A tryptophan, set on a helix among charged side chains, is the most distinctive residue of this site on the target, a NUDIX domain-containing protein from Paenibacillus. The binder is a 71-residue minibinder that meets it with its second and third helices. Nothing here was measured in the laboratory: structures and binding effects alike are computational predictions.

Target sequence: MSHLDRDFRQYIKKTSKITVQVAILVKNKDGEVLLQQRAGAEEWGLPLGSMTPGESLEDAARRELWEETTLTAQDMTLISMFSGPEFKKVSKGGDEEFLVIALYEAKGLQSELDFKAEVNKALRFFGEPWSSVDLLSMALLGQFRSLKD

Starting design: MGFEEIKRRLRKALRKYPNDPSPDARNIRVSARHVLRQIAENDLNDPKIRRRIKFFARILLKIIKKYAESQ

Computed backbone of the complex, before any changes:
């Protein structure tokens, strides 16, 4: 049993995995969206990161908002879930990762962005059109905009 | 402030509000657990890492103080 279990687990690990992520939508009074410029990237994107074992989706969203921006929010509302083949990543080794993304809107912000904070790197509010935004964030924002229209 | 004192204050906050349902307390618990994990998992001899963690800790401790005063 243990040898068979070990072989089975190793086989599953090498084929593909599913990763749950949260993305956070923050809007200002003008309807502009908060985006960040990730380290090493030229493009901007939503604050986004992986759920960890033991977290609820909402707690993961609150943690990612904090980790990326130092913001906290009174309300975290699930807007939509995104999945499917367009949310696939392929690593250098050919391993596949399929993303399931929970998009949350944060409302009732309890702190202001610290414009002097090096740890936030680059955080900006963007109005449409969202030029220079990564493909993943554009897909999430495109679905939101389509529903709003 | 040093990392041992930061850890002590964050652990105290976690023990003080373990079941408080308010969004403020929830944010405090989520953020405190995260800062404690960052302290445990990173090389604190790296000055960039130290400054980053202390920056988040300072903001969080201010939030905790304000919440405690509102109780």
């Amino acid at each position: 049993m243990s040898h068979l279990d070990r072989d089975f687990r190793q086989y599953i690990k090498k084929t593909s995995k599913i990763t749950v992520q949260v993305a956070i939508l923050v809007k200002n009074k003008d309807g502009e969206v908060l985006l960040q410029q990730r380290a090493g990237a030229e493009e901007w994107g939503l604050p986004l990161g992986s759920m960890t074992p033991g977290e609820s989706l909402e707690d993961a969203a609150r943690r990612e908002l904090w980790e990326e921006t130092t913001l906290t929010a009174q309300d975290m509302t699930l807007i939509s879930m995104f999945s499917g083949p367009e949310f696939k990543k392929v690593s250098k080794g050919g391993d596949e990762e399929f993303l399931v993304i929970a998009l949350y809107e944060a409302k009732g912000l309890q702190s202001e962005l610290d414009f002097k904070a090096e740890v936030n790197k680059a955080l900006r509010f963007f109005g449409e059109p969202w030029s220079s935004v990564d493909l993943l964030s554009m897909a999430l924002l495109g679905q939101f905009r389509s529903l709003k229209d | 402030m040093g990392f041992e004192e930061i850890k002590r204050r964050l652990r105290k906050a976690l023990r003080k509000y373990p079941n408080d349902p308010s969004p403020d307390a929830r944010n405090i618990r989520v953020s405190a657990r995260h800062v404690l994990r960052q302290i445990a998992e990173n090389d604190l001899n790296d000055p960039k890492i130290r400054r980053r963690i202390k920056f988040f800790a300072r903001i969080l401790l201010k939030i905790i103080k304000k919440y405690a005063e509102s109780q």

Every replacement is made in the binder. Each mutant is built from, and compared with, the best design so far, called the working design.

The first mutant is p.Pro23Thr + p.Phe55Gln. Pro23, in helix 2, rests against target Gln74, while Phe55, in helix 3, lies against target Asp114 and Val119. In the presence of these replacements, predicted binding appears greatly diminished. No reliable bound arrangement emerges. Trading two nonpolar rings for polar side chains may cost packing at both places, though their shares cannot be separated.

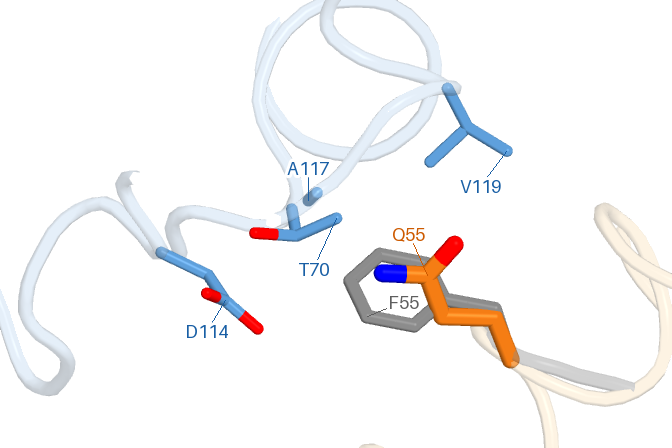
Replacement p.Phe55Gln is laid onto the earlier design's pose, with the old side chain gray, the new one orange, and target Thr70, Asp114, Ala117 and Val119 blue. Only one of the repeated predictions is pictured each time, with dashes for its possible hydrogen bonds; the discussion ignores those that don't recur across predictions.

Next comes p.Arg26Leu + p.Phe56Tyr. Arg26, in helix 2, forms salt bridges with target Glu58 and Asp59, hydrogen-bonds to target Ser56 and lies beside target Arg62. Phe56, in helix 3, contacts target Trp66, Glu67 and Thr70. The pair is predicted to strongly disfavor complex formation. The binder cannot be placed with confidence, plausibly because leucine has no charge to offer the acidic patch.

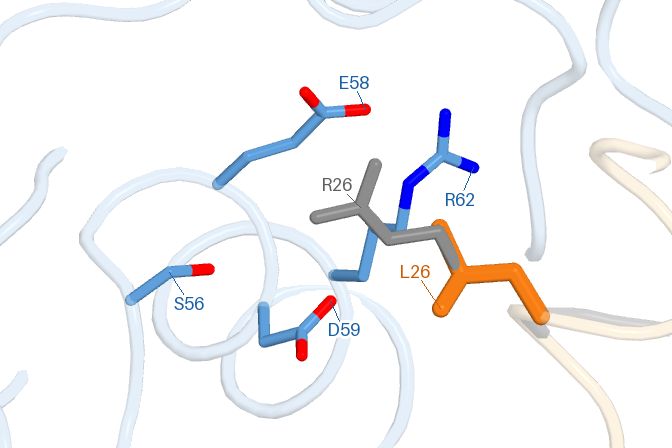
Replacement p.Arg26Leu is laid onto the earlier pose beside target Ser56, Glu58, Asp59 and Arg62.

Mutant p.Ser31Leu + p.His34Tyr alters helix 2, where Ser31 touches target Trp66 and His34 touches target Arg63 and Glu67. Compared with the working design, it is predicted to enhance affinity. Leu31 keeps the tryptophan contact, and Tyr34 adds it to the histidine's former partners. Binder Val35 now also meets target Trp66, and binder Phe55 reaches target Thr70. The larger side chains probably bury more of the tryptophan's indole ring. Both replacements are carried forward.

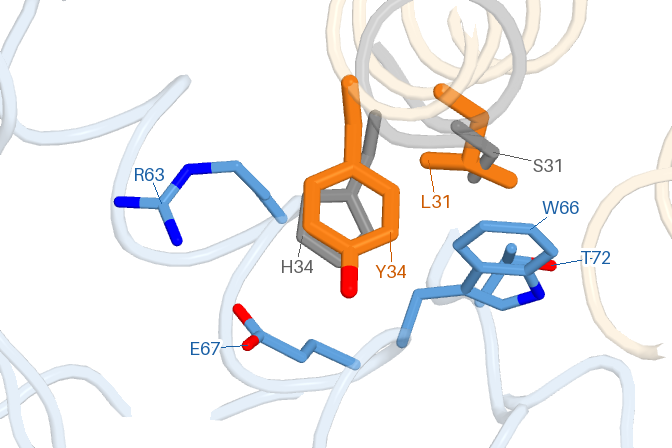
Replacements p.Ser31Leu + p.His34Tyr are shown with target Arg63, Trp66, Glu67 and Thr72.

On helix 3, p.Phe56Ile + p.Ile59Phe exchanges two side chains. Phe56 lies against target Trp66 and Glu67, and Ile59 against target Trp66 and Thr70. Predicted affinity is sharply diminished versus the working design. Ile56 only grazes target Trp66 and Phe115, Phe59 meets target Glu112 and Leu113 instead, and binder Phe55 loses target Thr70. The composition is unchanged, which suggests that shape around the tryptophan matters beyond hydrophobicity alone.

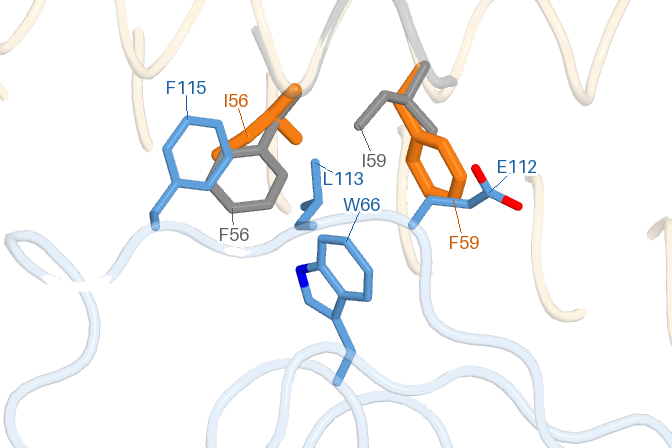
Replacements p.Phe56Ile + p.Ile59Phe are shown with the old binder laid onto the new pose, near target Trp66, Glu112, Leu113 and Phe115.

Now consider p.Asn27Leu + p.Ile63Val. Asn27, in helix 2, hydrogen-bonds to the target's Arg62 and Ala73 backbone and touches its Thr72. Ile63, in helix 3, just brushes target Trp66. With these replacements present, modelled binding appears much weaker. No dependable pose is found. Leucine is close to asparagine in size, but its side chain cannot hydrogen-bond, a likely source of the loss.

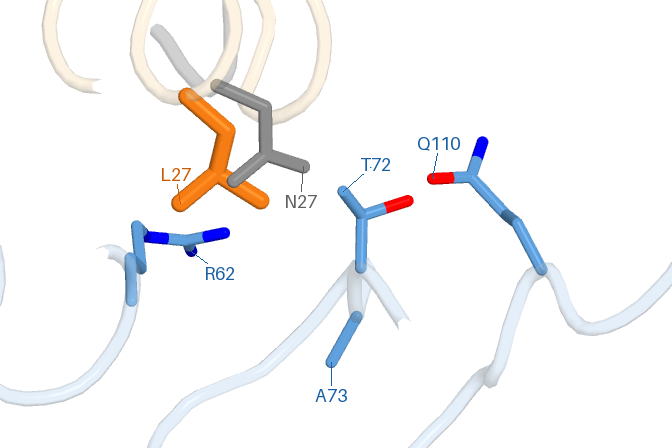
Replacement p.Asn27Leu is laid onto the earlier pose beside target Arg62, Thr72, Ala73 and Gln110.

Mutant p.Arg26Met + p.Leu60Phe changes the arginine paired with target Glu58 and Asp59, along with a helix 3 leucine resting on target Trp66. It is expected to disfavor complex formation heavily. The binder's placement becomes uncertain. Methionine is long and flexible like arginine but cannot form salt bridges, and the new ring might also crowd the tryptophan.

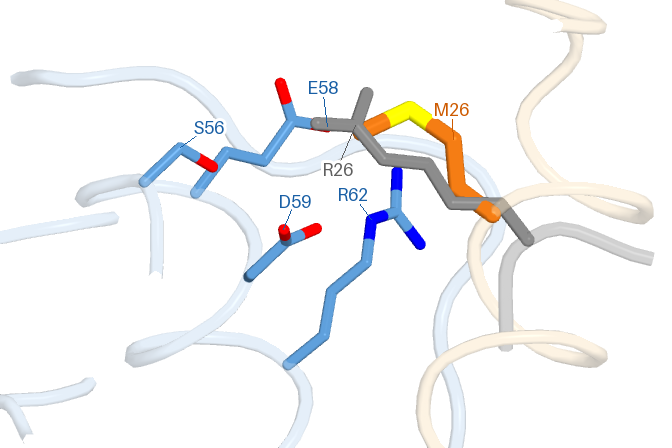
Replacement p.Arg26Met is shown with target Ser56, Glu58, Asp59 and Arg62.

In p.Leu31Pro + p.Ile63Pro, both old residues face target Trp66, Leu31 closely and Ile63 only marginally. Compared with the working design, this mutant is predicted to reduce affinity greatly. Pro31 still touches the tryptophan, but Pro63 has no lasting contact. Binder Arg26 no longer leans on target Arg62, nor binder Phe55 on target Thr70. Proline lacks the backbone hydrogen that helical bonding needs, so both helices may be distorted.

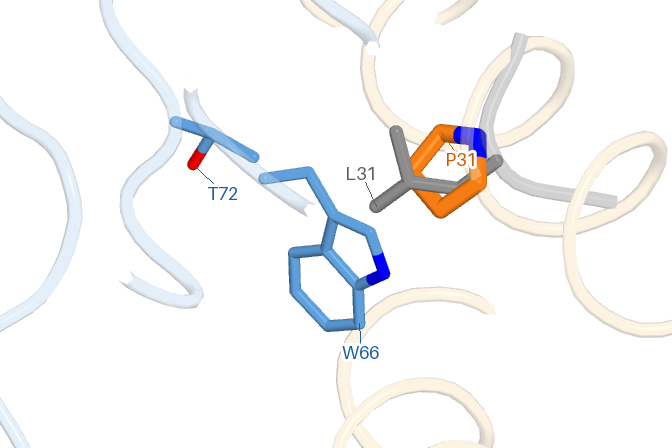
Replacement p.Leu31Pro is shown with target Trp66 and Thr72.

Mutant p.Arg26Ile + p.Leu60Phe returns to the arginine at the target's acidic patch and the leucine on target Trp66. Its computed affinity falls far below that of the working design. Again there is no trustworthy pose. Phe60 may contribute, but leucine, methionine and isoleucine at binder position 26 all remove the positive charge, which is the simplest shared explanation.

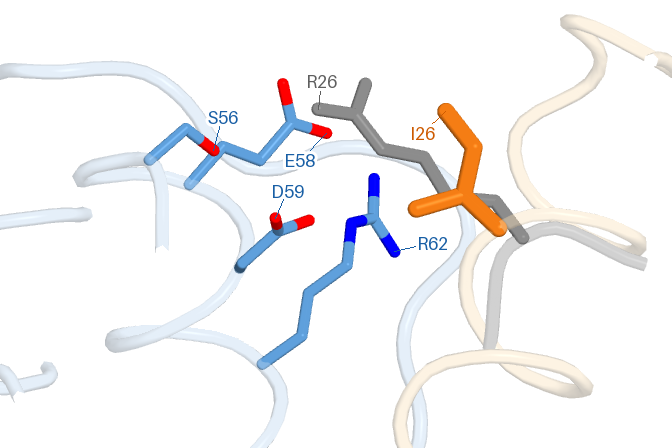
Replacement p.Arg26Ile is shown with target Ser56, Glu58, Asp59 and Arg62.

With p.Asn27Tyr + p.Phe56Met, the changes fall on the amide bonded to target Arg62 and Ala73 and the ring against target Trp66 and Glu67. In their presence, predicted binding appears severely diminished. The complex is too uncertain to read contacts from. Tyrosine can hydrogen-bond, but its hydroxyl probably sits too far out to stand in for asparagine's amide.

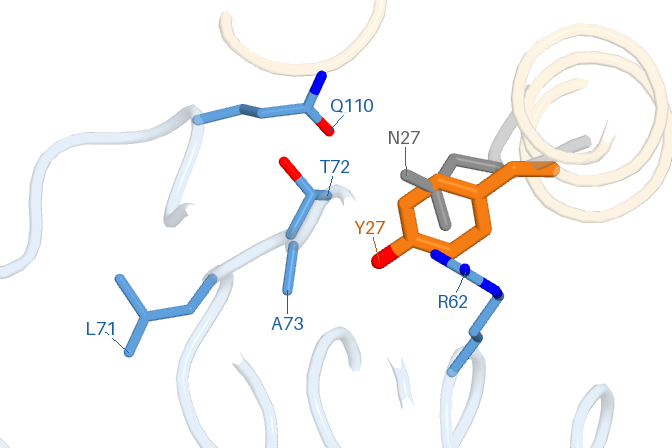
Replacement p.Asn27Tyr is shown with target Arg62, Leu71, Thr72, Ala73 and Gln110.

Mutant p.Ala32Ser + p.Ile63Met involves Ala32, a helix 2 residue with no persistent target contact, and Ile63, which skims target Trp66. The prediction is that it favors complex formation. Ser32 likewise has no regular partner, Met63 settles against target Thr72, and binder Val30 loses target Arg62. Methionine's longer reach may explain the gain, although an indirect effect of serine cannot be excluded. Both replacements join the working design.

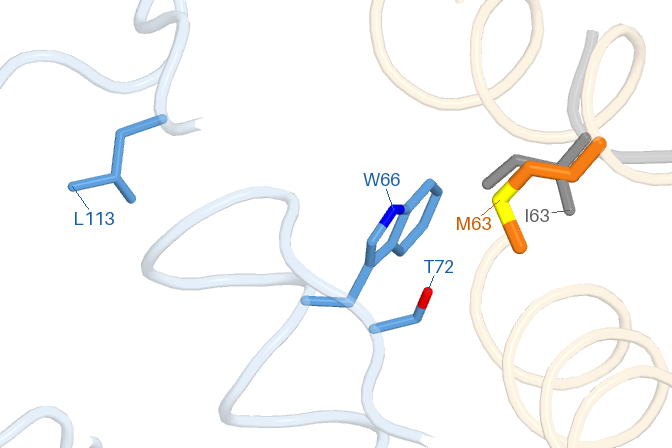
Replacement p.Ile63Met is shown with target Trp66, Thr72 and Leu113.

Next is p.Asn27Thr + p.Arg52Asn. Here Asn27 hydrogen-bonds to the target's Arg62, Gln110 and Ala73 backbone, while Arg52, in helix 3, scarcely reaches target Glu67. Relative to the working design, the pair is predicted to reduce affinity by a wide margin. No convincing pose results. Threonine is polar but shorter and branched, so polarity alone may be insufficient at binder position 27.

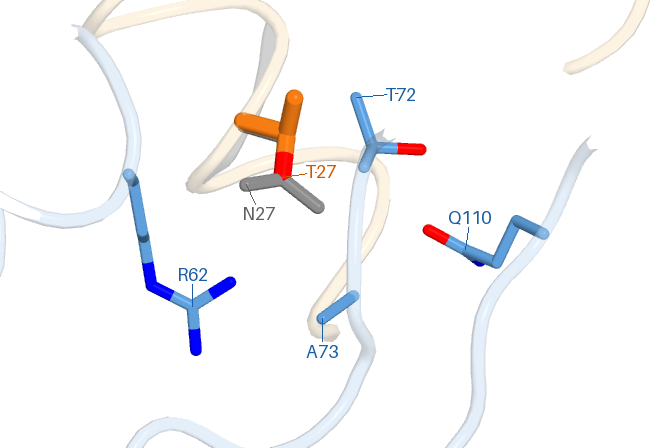
Replacement p.Asn27Thr is laid onto the earlier pose beside target Arg62, Thr72, Ala73 and Gln110.

In p.Asp24Thr + p.Phe56Lys, the old helix 2 aspartate hydrogen-bonds to target Gln110, and the phenylalanine contacts target Trp66 and Glu67. Predicted affinity is improved over the working design. Thr24 keeps the hydrogen bond. Lys56 lies along target Trp66, hydrogen-bonds to the backbone of target Trp66 and Glu67, and forms a salt bridge with target Glu118, though binder Phe55 loses target Thr70. Lysine seems to suit this spot by combining a nonpolar stem with a charged tip, but neither replacement is tested alone. Both are kept.

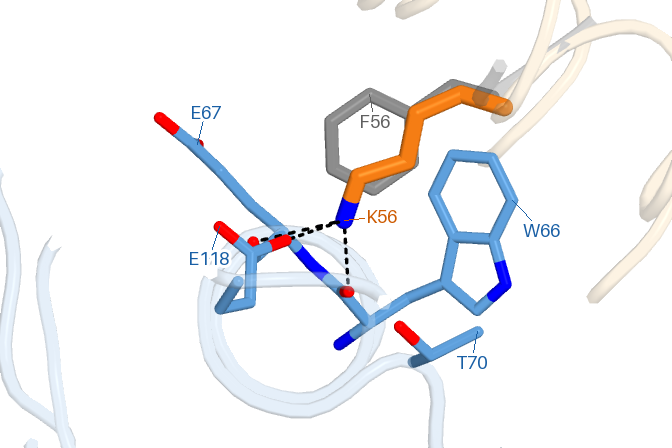
Replacement p.Phe56Lys is shown with target Trp66, Glu67, Thr70 and Glu118.

Mutant p.Leu31Phe + p.Val35Met enlarges two helix 2 residues that sit against target Trp66. In its presence, modelled binding appears essentially unaffected. Both new residues touch the tryptophan, and Phe31 also reaches target Thr72. However, binder Asn27 loses that threonine, and binder Thr24 and Asn27 lose their hydrogen bonds to target Gln110. Gains and losses may cancel, and the working design stays as it is.

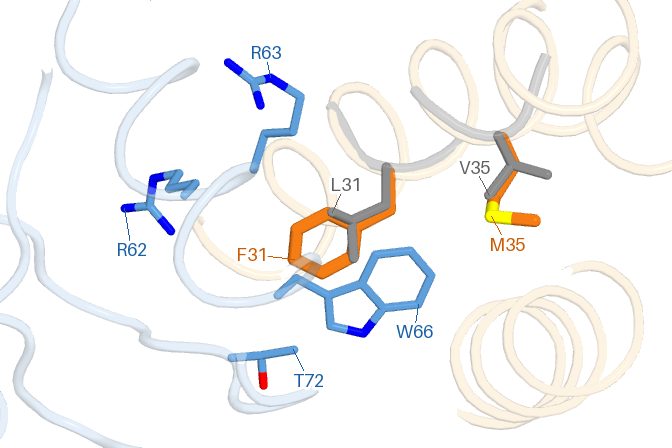
Replacements p.Leu31Phe + p.Val35Met are shown with target Arg62, Arg63, Trp66 and Thr72.

Mutant p.Asn27His + p.Met63Ile changes the asparagine bonded to target Arg62, Ala73 and Gln110, and the methionine now only lightly touching target Thr72. It is predicted to strongly disfavor complex formation. His27 retains the hydrogen bonds and adds packing against target Arg62 and Ala73. Ile63 makes no sustained contact, and binder Lys56 loses its bond to the target's Trp66 backbone. These modest contact changes do not explain so large a drop.

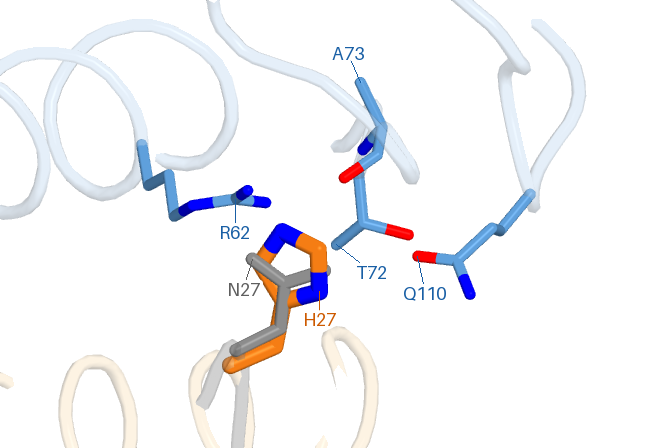
Replacement p.Asn27His is shown with target Arg62, Thr72, Ala73 and Gln110.

In p.Val30Asp + p.Val35Ala, both valines belong to helix 2: Val30 touches target Asp59 and Arg63, and Val35 touches target Trp66. Compared with the working design, the mutant is predicted to reduce affinity steeply. Its position on the target is unresolved. The new aspartate may be repelled by target Asp59, while alanine would cover less of the indole.

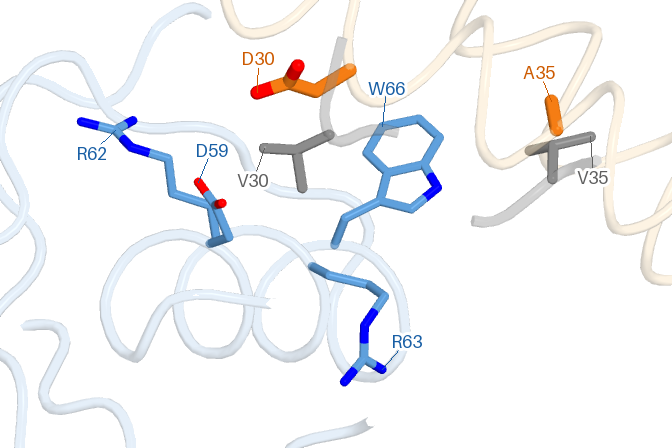
Replacements p.Val30Asp + p.Val35Ala are shown with target Asp59, Arg62, Arg63 and Trp66.

Mutant p.Tyr34Arg + p.Arg37Ser alters the tyrosine spanning target Arg63, Trp66 and Glu67, and a helix 2 arginine near the like-charged target Arg63. Computed affinity is diminished versus the working design. Arg34 gains a salt bridge and binder Gln38 a hydrogen bond, both with target Glu67, while Ser37 has no stable partner. Yet binder positions 34, 59 and 60 all lose target Trp66, and binder Lys56 loses target Glu118. The new polar contacts apparently cannot repay those losses.

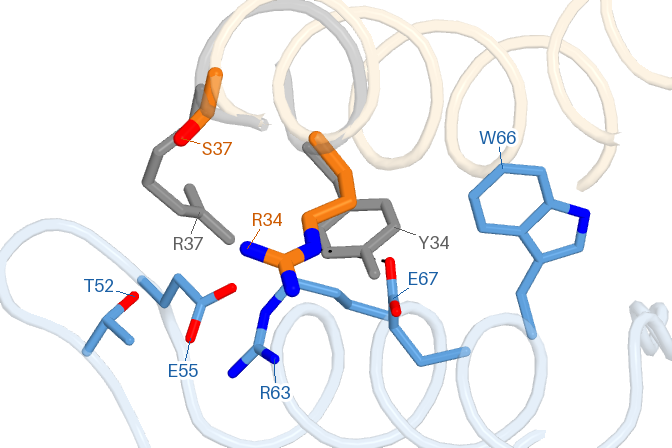
Replacements p.Tyr34Arg + p.Arg37Ser are shown with target Thr52, Glu55, Arg63, Trp66 and Glu67.

The best design overall carries p.Asp24Thr + p.Ser31Leu + p.Ala32Ser + p.His34Tyr + p.Phe56Lys + p.Ile63Met. Its interface is modelled with confidence, and it is predicted to bind far better than the starting design.

Final design: MGFEEIKRRLRKALRKYPNDPSPTARNIRVLSRYVLRQIAENDLNDPKIRRRIKFKARILLKMIKKYAESQ

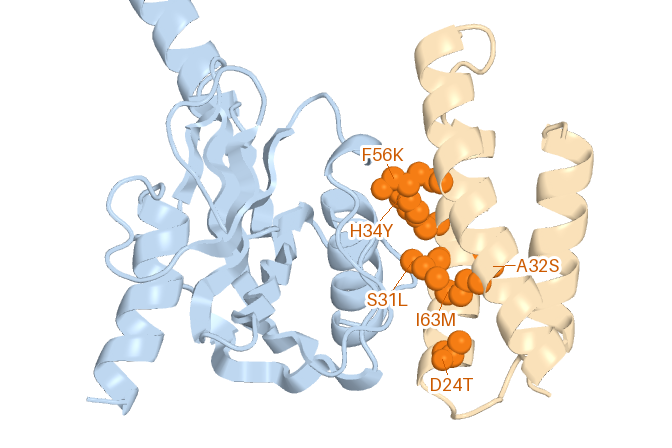
The whole final complex is shown with the target pale blue, the binder pale orange, and side chains that differ from the start as orange spheres.

The predictions favor a binder that surrounds target Trp66 with well-fitted nonpolar surface, supplied here by Leu31, Tyr34 and Val35 on helix 2 and Ile59 and Leu60 on helix 3. Extra bulk at binder positions 31 and 35 brings no evident gain.

Around that core, they favor closely matched polar groups: a positive charge at binder position 26 for target Glu58 and Asp59, asparagine at 27 for the target's Arg62, Gln110 and Ala73 backbone, and lysine at 56 for the target's helix backbone and Glu118. Small, uncharged Val30 and flexible Met63 also suit the binder's predicted fit.

They argue against neutralizing binder Arg26, replacing binder Asn27, placing an acid beside target Asp59, putting proline in mid-helix, or giving up coverage of the tryptophan for a salt bridge. Because the replacements come in pairs, each preference at a single position remains an inference.